Designing a minibinder for 5-formyltetrahydrofolate cyclo-ligase

The target is 5-formyltetrahydrofolate cyclo-ligase from Planctomycetota.

Target sequence: MVKKELRNRLREMLAAVEPATLHTRSLEACHLLVATEEYKRAEVIMVFLSLPTEVNTGPLVHHAWRDHKRVLAPKVSWEQRRMLPIEIQSLSDDELRESRFGIREPAKGTPFPINNIDLVIVPGLGYDLQGNRIGRGRGFYDHFLSHSEWHGVACGLALAEQVVEEVPVVEKDRKVDMLVTNQQVYRFNS

Starting binder: MSEEDEEYENSPFFKSLSPEMQAVTRAYRKSRKAVEKNPSKKQFKKFQALYALMLDIEAAYEAAQ

Folding the sequences together gives this model.
Amino acid sequence: MVKKELRNRLREMLAAVEPATLHTRSLEACHLLVATEEYKRAEVIMVFLSLPTEVNTGPLVHHAWRDHKRVLAPKVSWEQRRMLPIEIQSLSDDELRESRFGIREPAKGTPFPINNIDLVIVPGLGYDLQGNRIGRGRGFYDHFLSHSEWHGVACGLALAEQVVEEVPVVEKDRKVDMLVTNQQVYRFNS
Amino acid sequence: MSEEDEEYENSPFFKSLSPEMQAVTRAYRKSRKAVEKNPSKKQFKKFQALYALMLDIEAAYEAAQ
């Protein structure tokens, strides 16, 4: 199956999920994630800011702040053509703006050193059980995960329905180290 | 129109878009706010359709760079 067809199927499936179900499953996924050793050890976590039809990362962000962790959100630098990790202190409209292509991001801030980031929660439309990810199609996470200073844990966060048999891959695609769904935790680095 | 919406529509990025693409970005931004305030299955479907169009705009914009 080509990537475009798989993305369309996944978007259609996600659009069919009831909002109350998405909310409940987002809390379940958050609960499983915060129980992992990778989360517990992490002092600095980068978390994507969810689209309305994605697993909601808000509960995770609030949980991380209650655990006294530093939370970063991605901001795209179009000049540098890369994703900048920016520390946030709230999810309020005062700190966040919508990017040119419709993703919420920090309005301003200084990039956080990549080598000091312990855990990155990676967005995706779908994942397979080899750790491959099919994303929104922008490539910024693949670029980030390939950075020479990146040494942390890459963790997908998704609904169980987003797990597919096979994700088509190309050379520039980067795997995640683990995936947390509302049903279980998968680890791929053996 | 909010201050954020005015800033977005005054951006060189938005002004570079065709009228059709501009309409899509406006509809997308309205849909995102609507679904966040009053989520429903119908709103999810509308949002996902508009988001798919936003990805097409992004691809066209990146190809032109």

Every structure and binding outcome described here is a computational prediction, not a measurement.

Variant 1. What happens when the starting binder, the first incumbent, receives F13L, F44L, M54I and E58D?

Result: Predicted affinity decreases sharply. In the incumbent, F13, M54 and E58 all lie against target F101, E58 pairs with target R138, and F44 covers target A15, P19, L22 and T53. The variant has no reliable bound model. Reshaping these side chains may loosen both patches, but no single replacement can be blamed.

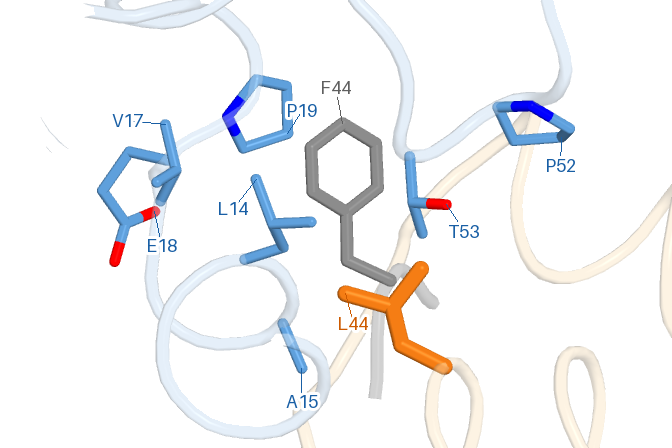
F44L is shown near target L14, A15, P19 and T53, with the old side chain gray, the new one orange and target residues blue. Each close-up shows one of several predicted models, with close polar atoms joined by dashes; the text goes by what most predictions agree on, which may be fewer bonds.

Variant 2. How does the charge reversal E36K, in helix 3, affect binding?

Result: The variant is predicted to bind far worse. Binder E36 only grazes target P52, and the variant cannot be placed with confidence, so the contacts do not explain the loss.

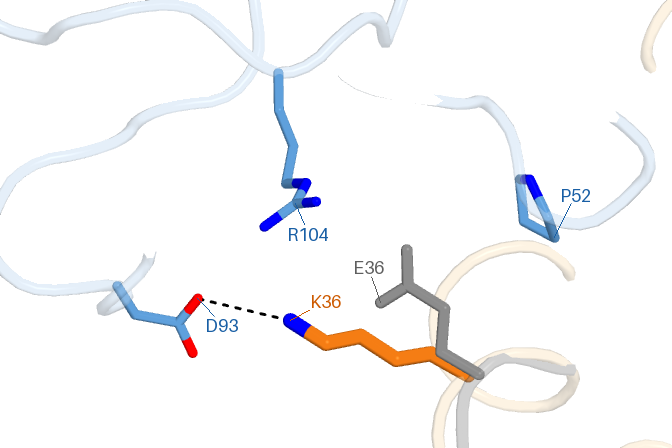
E36K is shown with target P52, D93 and R104.

Variant 3. What does R29H do in the same helix?

Result: It is predicted to diminish binding. Binder R29 rests against target E98 and forms a salt bridge with it, whereas histidine merely brushes target G102. Shorter and mostly uncharged, histidine probably cannot sustain that pairing.

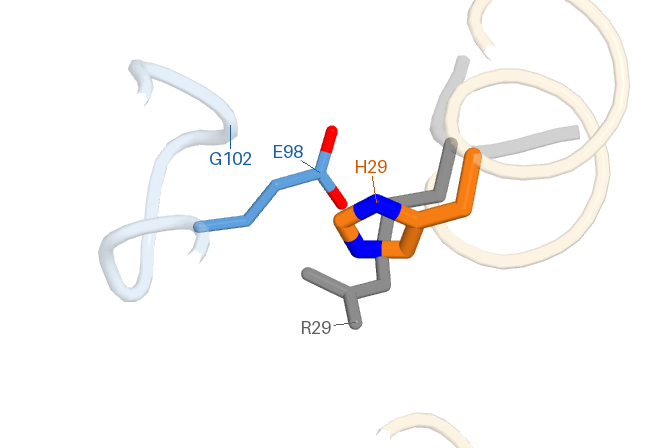
R29H is shown with target E98 and G102.

Variant 4. What follows from combining F13I in helix 2 with Y61F in helix 4?

Result: Predicted affinity decreases greatly, and no dependable complex emerges. Binder F13 lies against target R100 and F101, while binder Y61 hydrogen-bonds to that same arginine. The variant removes the ring from one and the hydroxyl from the other, and either loss could matter.

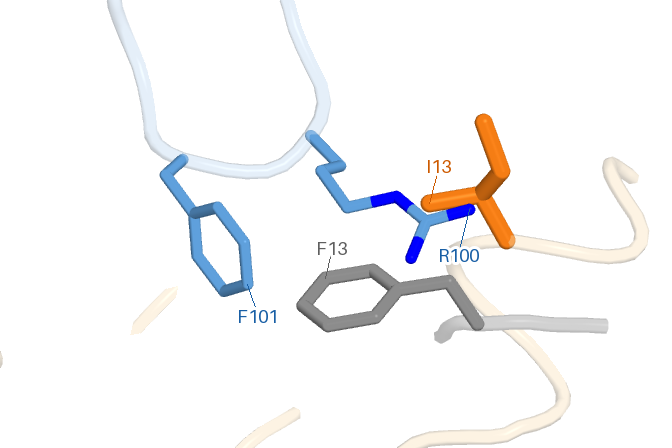
F13I is overlaid on the incumbent's pose beside target R100 and F101.

Variant 5. How does the binder respond to F47L in helix 4?

Result: It is predicted to bind much worse. Binder F47 sits against target L51 and P52, and with leucine the binding position becomes uncertain. Since leucine is also hydrophobic, the size or flat shape of the ring seems to be what this patch needs.

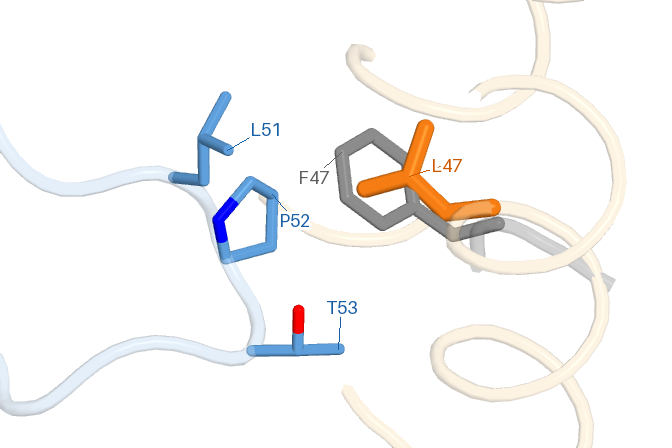
F47L is overlaid on the incumbent's pose beside target L51, P52 and T53.

Variant 6. What is the effect of R32K in helix 3?

Result: Predicted affinity decreases. Lysine keeps arginine's contact with target P52 and its salt bridge to target E98, and adds a hydrogen bond to the backbone of target G102. Elsewhere, binder Y28 shifts its hydrogen bond from target G102 to F101, binder F44 leaves target A15, and binder E36 comes close to the like-charged target E98. These indirect changes may outweigh the new bond.

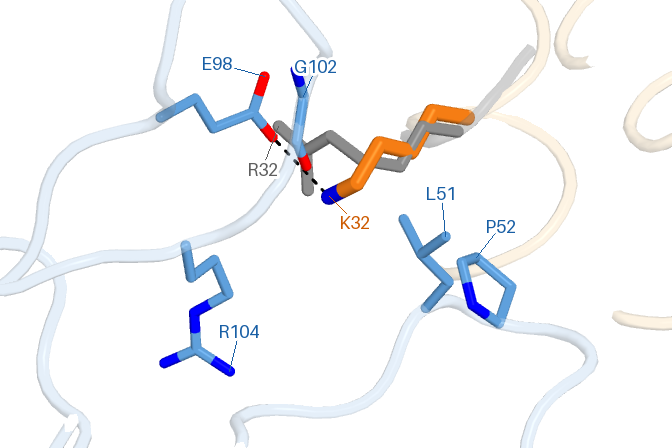
R32K is shown with target P52, E98, G102 and R104.

Variant 7. What happens with Q48E in helix 4?

Result: This replacement is predicted to boost binding, and the variant becomes the incumbent. Glutamine touches target A15 and hydrogen-bonds to target T53. Glutamate keeps that bond, lies against target R11 in place of A15, and gains a salt bridge to target R136. The likely benefit is a negative charge beside two arginines with almost no change in shape.

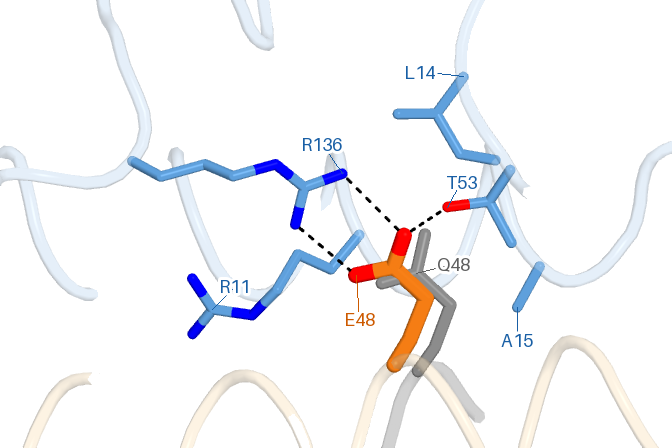
Q48E is shown with target R11, A15, T53 and R136.

Variant 8. How do F13W, F44M, A52G and E62L act together?

Result: They are predicted to diminish binding. Binder W13 keeps its neighbours and adds a hydrogen bond to the backbone of target R100. However, M44 loses target A15 and L22, L62 gives up the salt bridge to target R81, and G52 loses a faint contact with target R11. Glycine also tends to destabilize helices, so there are several possible causes.

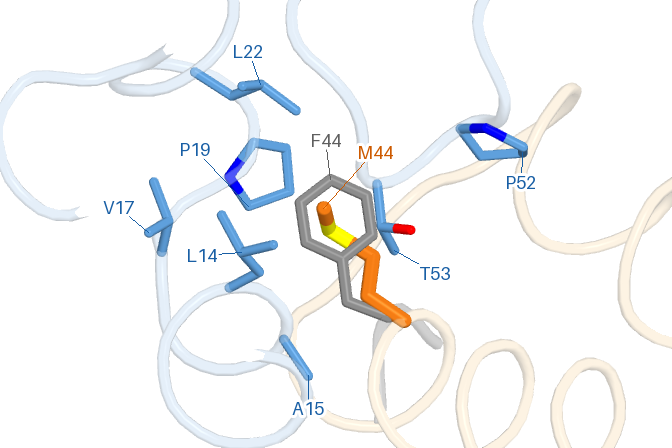
F44M is shown with target A15, P19, L22 and T53.

Variant 9. What comes of pairing R32Y with V35A in helix 3?

Result: Predicted affinity increases, and both replacements join Q48E in the incumbent. Binder position 32 trades its salt bridge with target E98 for packing against target L51, P52, G102 and I103, while A35 still touches target P52 as valine does. A broad ring plausibly suits this largely nonpolar surface, and alanine may leave it room, though neither replacement is tested alone.

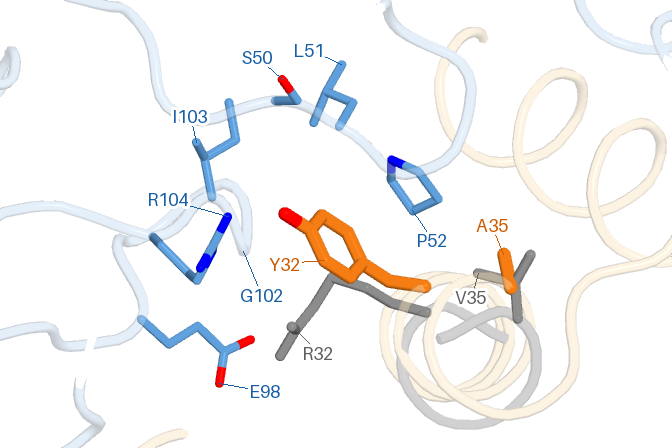
R32Y and V35A are shown with target L51, P52, E98, G102 and I103.

Variant 10. What do F13S, S40L, F44E and Y51E do to this incumbent?

Result: Predicted affinity decreases steeply, leaving no trustworthy bound arrangement. Three binder rings disappear: F13 from target R100, F44 from the patch around target P19, and Y51 from target L51, F101 and R136. Small or charged substitutes probably cannot supply that packing. Binder S40, in a loop, only skims target P19, and the part played by its replacement is unknown.

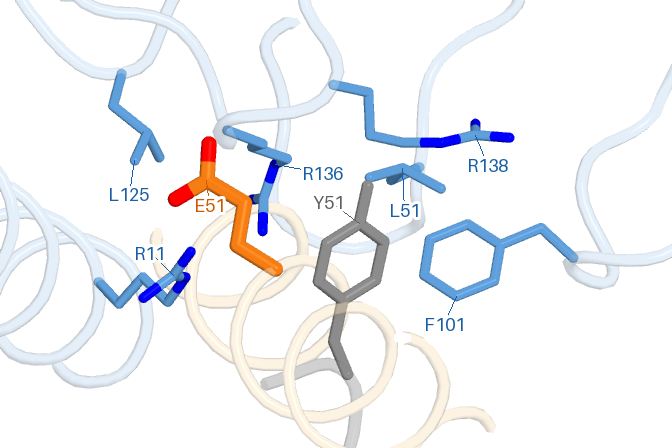
Y51E is overlaid on the incumbent's pose beside target L51, F101, R136 and R138.

Variant 11. How does the combination of N38E, K42A, A52P and E58N fare?

Result: It is predicted to bind better, and all four replacements are carried forward. Binder P52 settles against target R11, which alanine hardly reaches, even though proline often disturbs a helix. Binder N58 stays against target W78 and F101 and exchanges a salt bridge with target R138 for a hydrogen bond to target R100. Binder positions 38 and 42 make no lasting target contact before or after. The contacts point toward positions 52 and 58, but the gain belongs to the whole set.

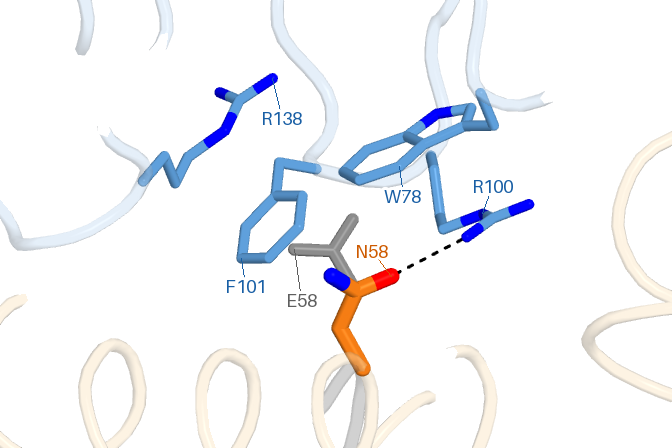
E58N is shown with target W78, R100, F101 and R138.

Variant 12. What happens when binder helix 4 takes E48D and P52D?

Result: Predicted affinity decreases. Both aspartates form salt bridges with target R11, and D48 retains the one with target R136. Yet the shorter D48 loses its hydrogen bond to target T53 and its packing against target A15 and T53. Glutamate's reach may be worth more than extra charge pairs, although removing the proline could also contribute.

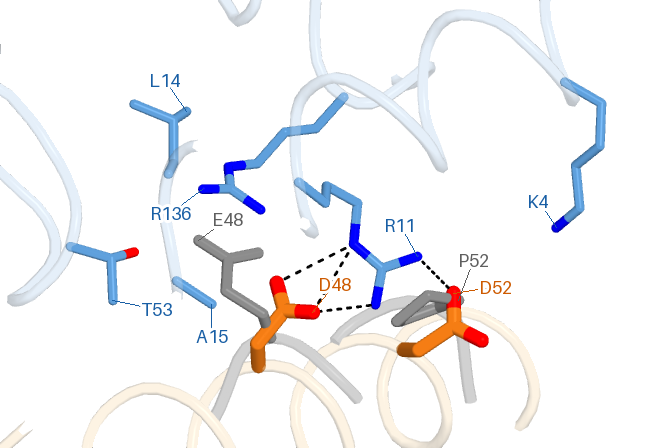
E48D and P52D are shown with target R11, A15, T53 and R136.

Variant 13. What is the joint effect of F13K, A35Q, E36F and K45H?

Result: The set is predicted to diminish binding severely. In the incumbent, A35 and E36 both touch target P52, F13 meets target R100, and K45 meets target A15. Larger side chains might crowd target P52, but without a credible model of the complex the cause stays open.

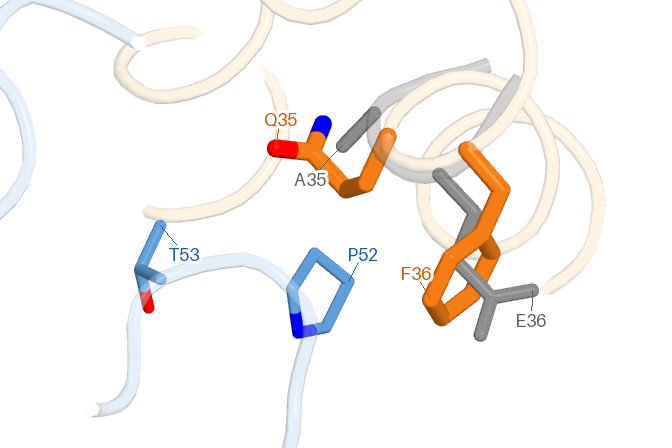
E36F and A35Q are overlaid on the incumbent's pose beside target P52 and T53.

Variant 14. How do R29Y, Y32R, F44R and K45R change matters?

Result: The variant is predicted to bind far worse. Binder Y29 swaps the salt bridge with target E98 for hydrogen bonds to the backbone of target S99 and R100. Binder R32 takes over that bridge but loses target L51 and I103. Binder R44 bonds to the backbone of target V17 but leaves target P19 and L22, while R45 still touches target A15. The new polar contacts apparently fail to repay the lost nonpolar packing.

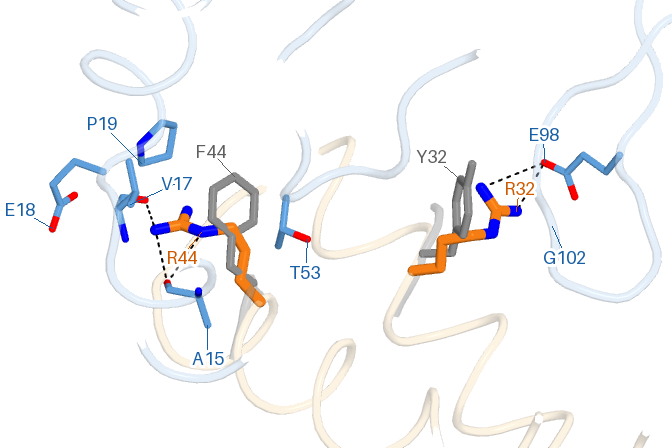
F44R and Y32R are shown with target A15, V17, P19, T53, E98 and G102.

Variant 15. What follows from F13Y together with K41E?

Result: Predicted affinity is about the same, so the incumbent stays. Tyrosine lies against target R100 as phenylalanine does. Binder E41, in helix 4, keeps contact with target A16 but loses lysine's salt bridge to target E18. That bridge seems dispensable, unless the two replacements offset each other.

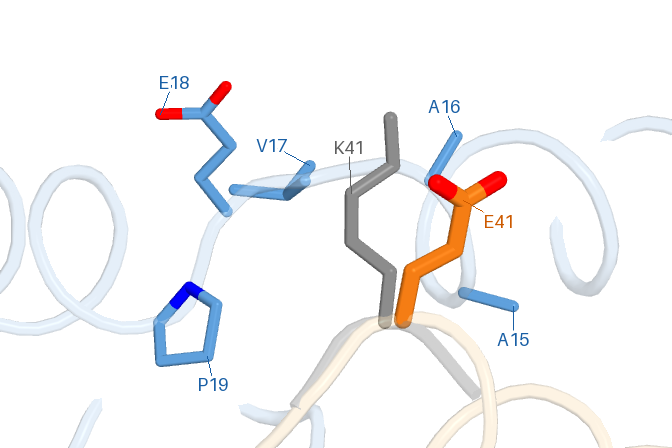
K41E is shown with target A16, E18 and P19.

Variant 16. What does F44Y do on its own?

Result: It is predicted to leave binding essentially unchanged and is not kept. Both rings cover target A15, P19, L22 and T53, which suggests that the ring does the work and the hydroxyl is simply tolerated.

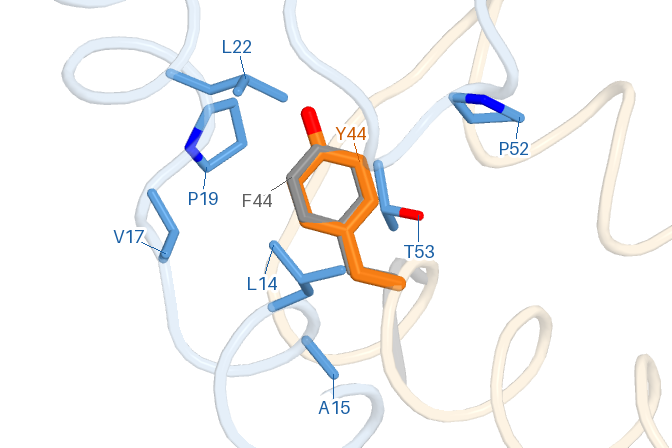
F44Y is shown with target A15, P19, L22 and T53.

The best design overall is variant 11, which carries R32Y, V35A, N38E, K42A, Q48E, A52P and E58N. It is predicted to bind far better than the starting binder, and its interface is modelled with confidence.

Final binder: MSEEDEEYENSPFFKSLSPEMQAVTRAYRKSYKAAEKEPSKAQFKKFEALYPLMLDINAAYEAAQ

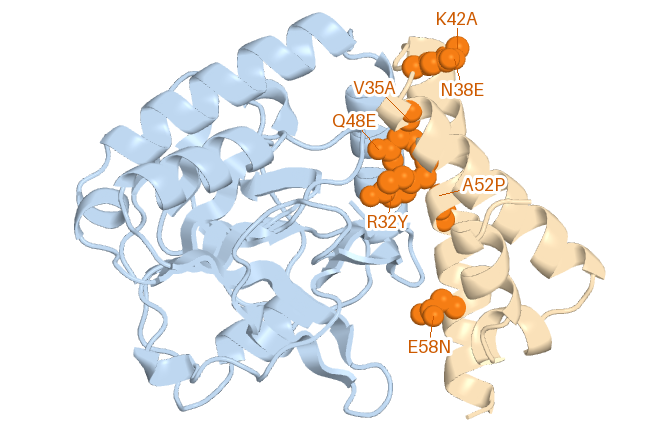
The final complex is shown with the target pale blue, the binder pale orange and the side chains that differ from the start as orange spheres.

The predictions favor aromatic rings over this target's nonpolar patches: phenylalanine at binder position 47 against target L51 and P52, phenylalanine or tyrosine at 44 against the patch around target P19, and tyrosine at 32, accompanied by alanine at 35, reaching target L51 and I103. Phenylalanine or tyrosine also appears suitable at binder position 13, although that position is never changed alone.

Among polar contacts, they favor arginine at binder position 29 for target E98, and glutamate at 48, which reaches both target T53 and R136. Binder P52 beside target R11 and binder N58 beside target R100 are supported only as part of a group.

The replacements to avoid on their own evidence are F47L, E36K, R29H and R32K. Combinations that remove the ring at binder position 44 or shorten E48 also decrease predicted affinity, even where they add hydrogen bonds or salt bridges.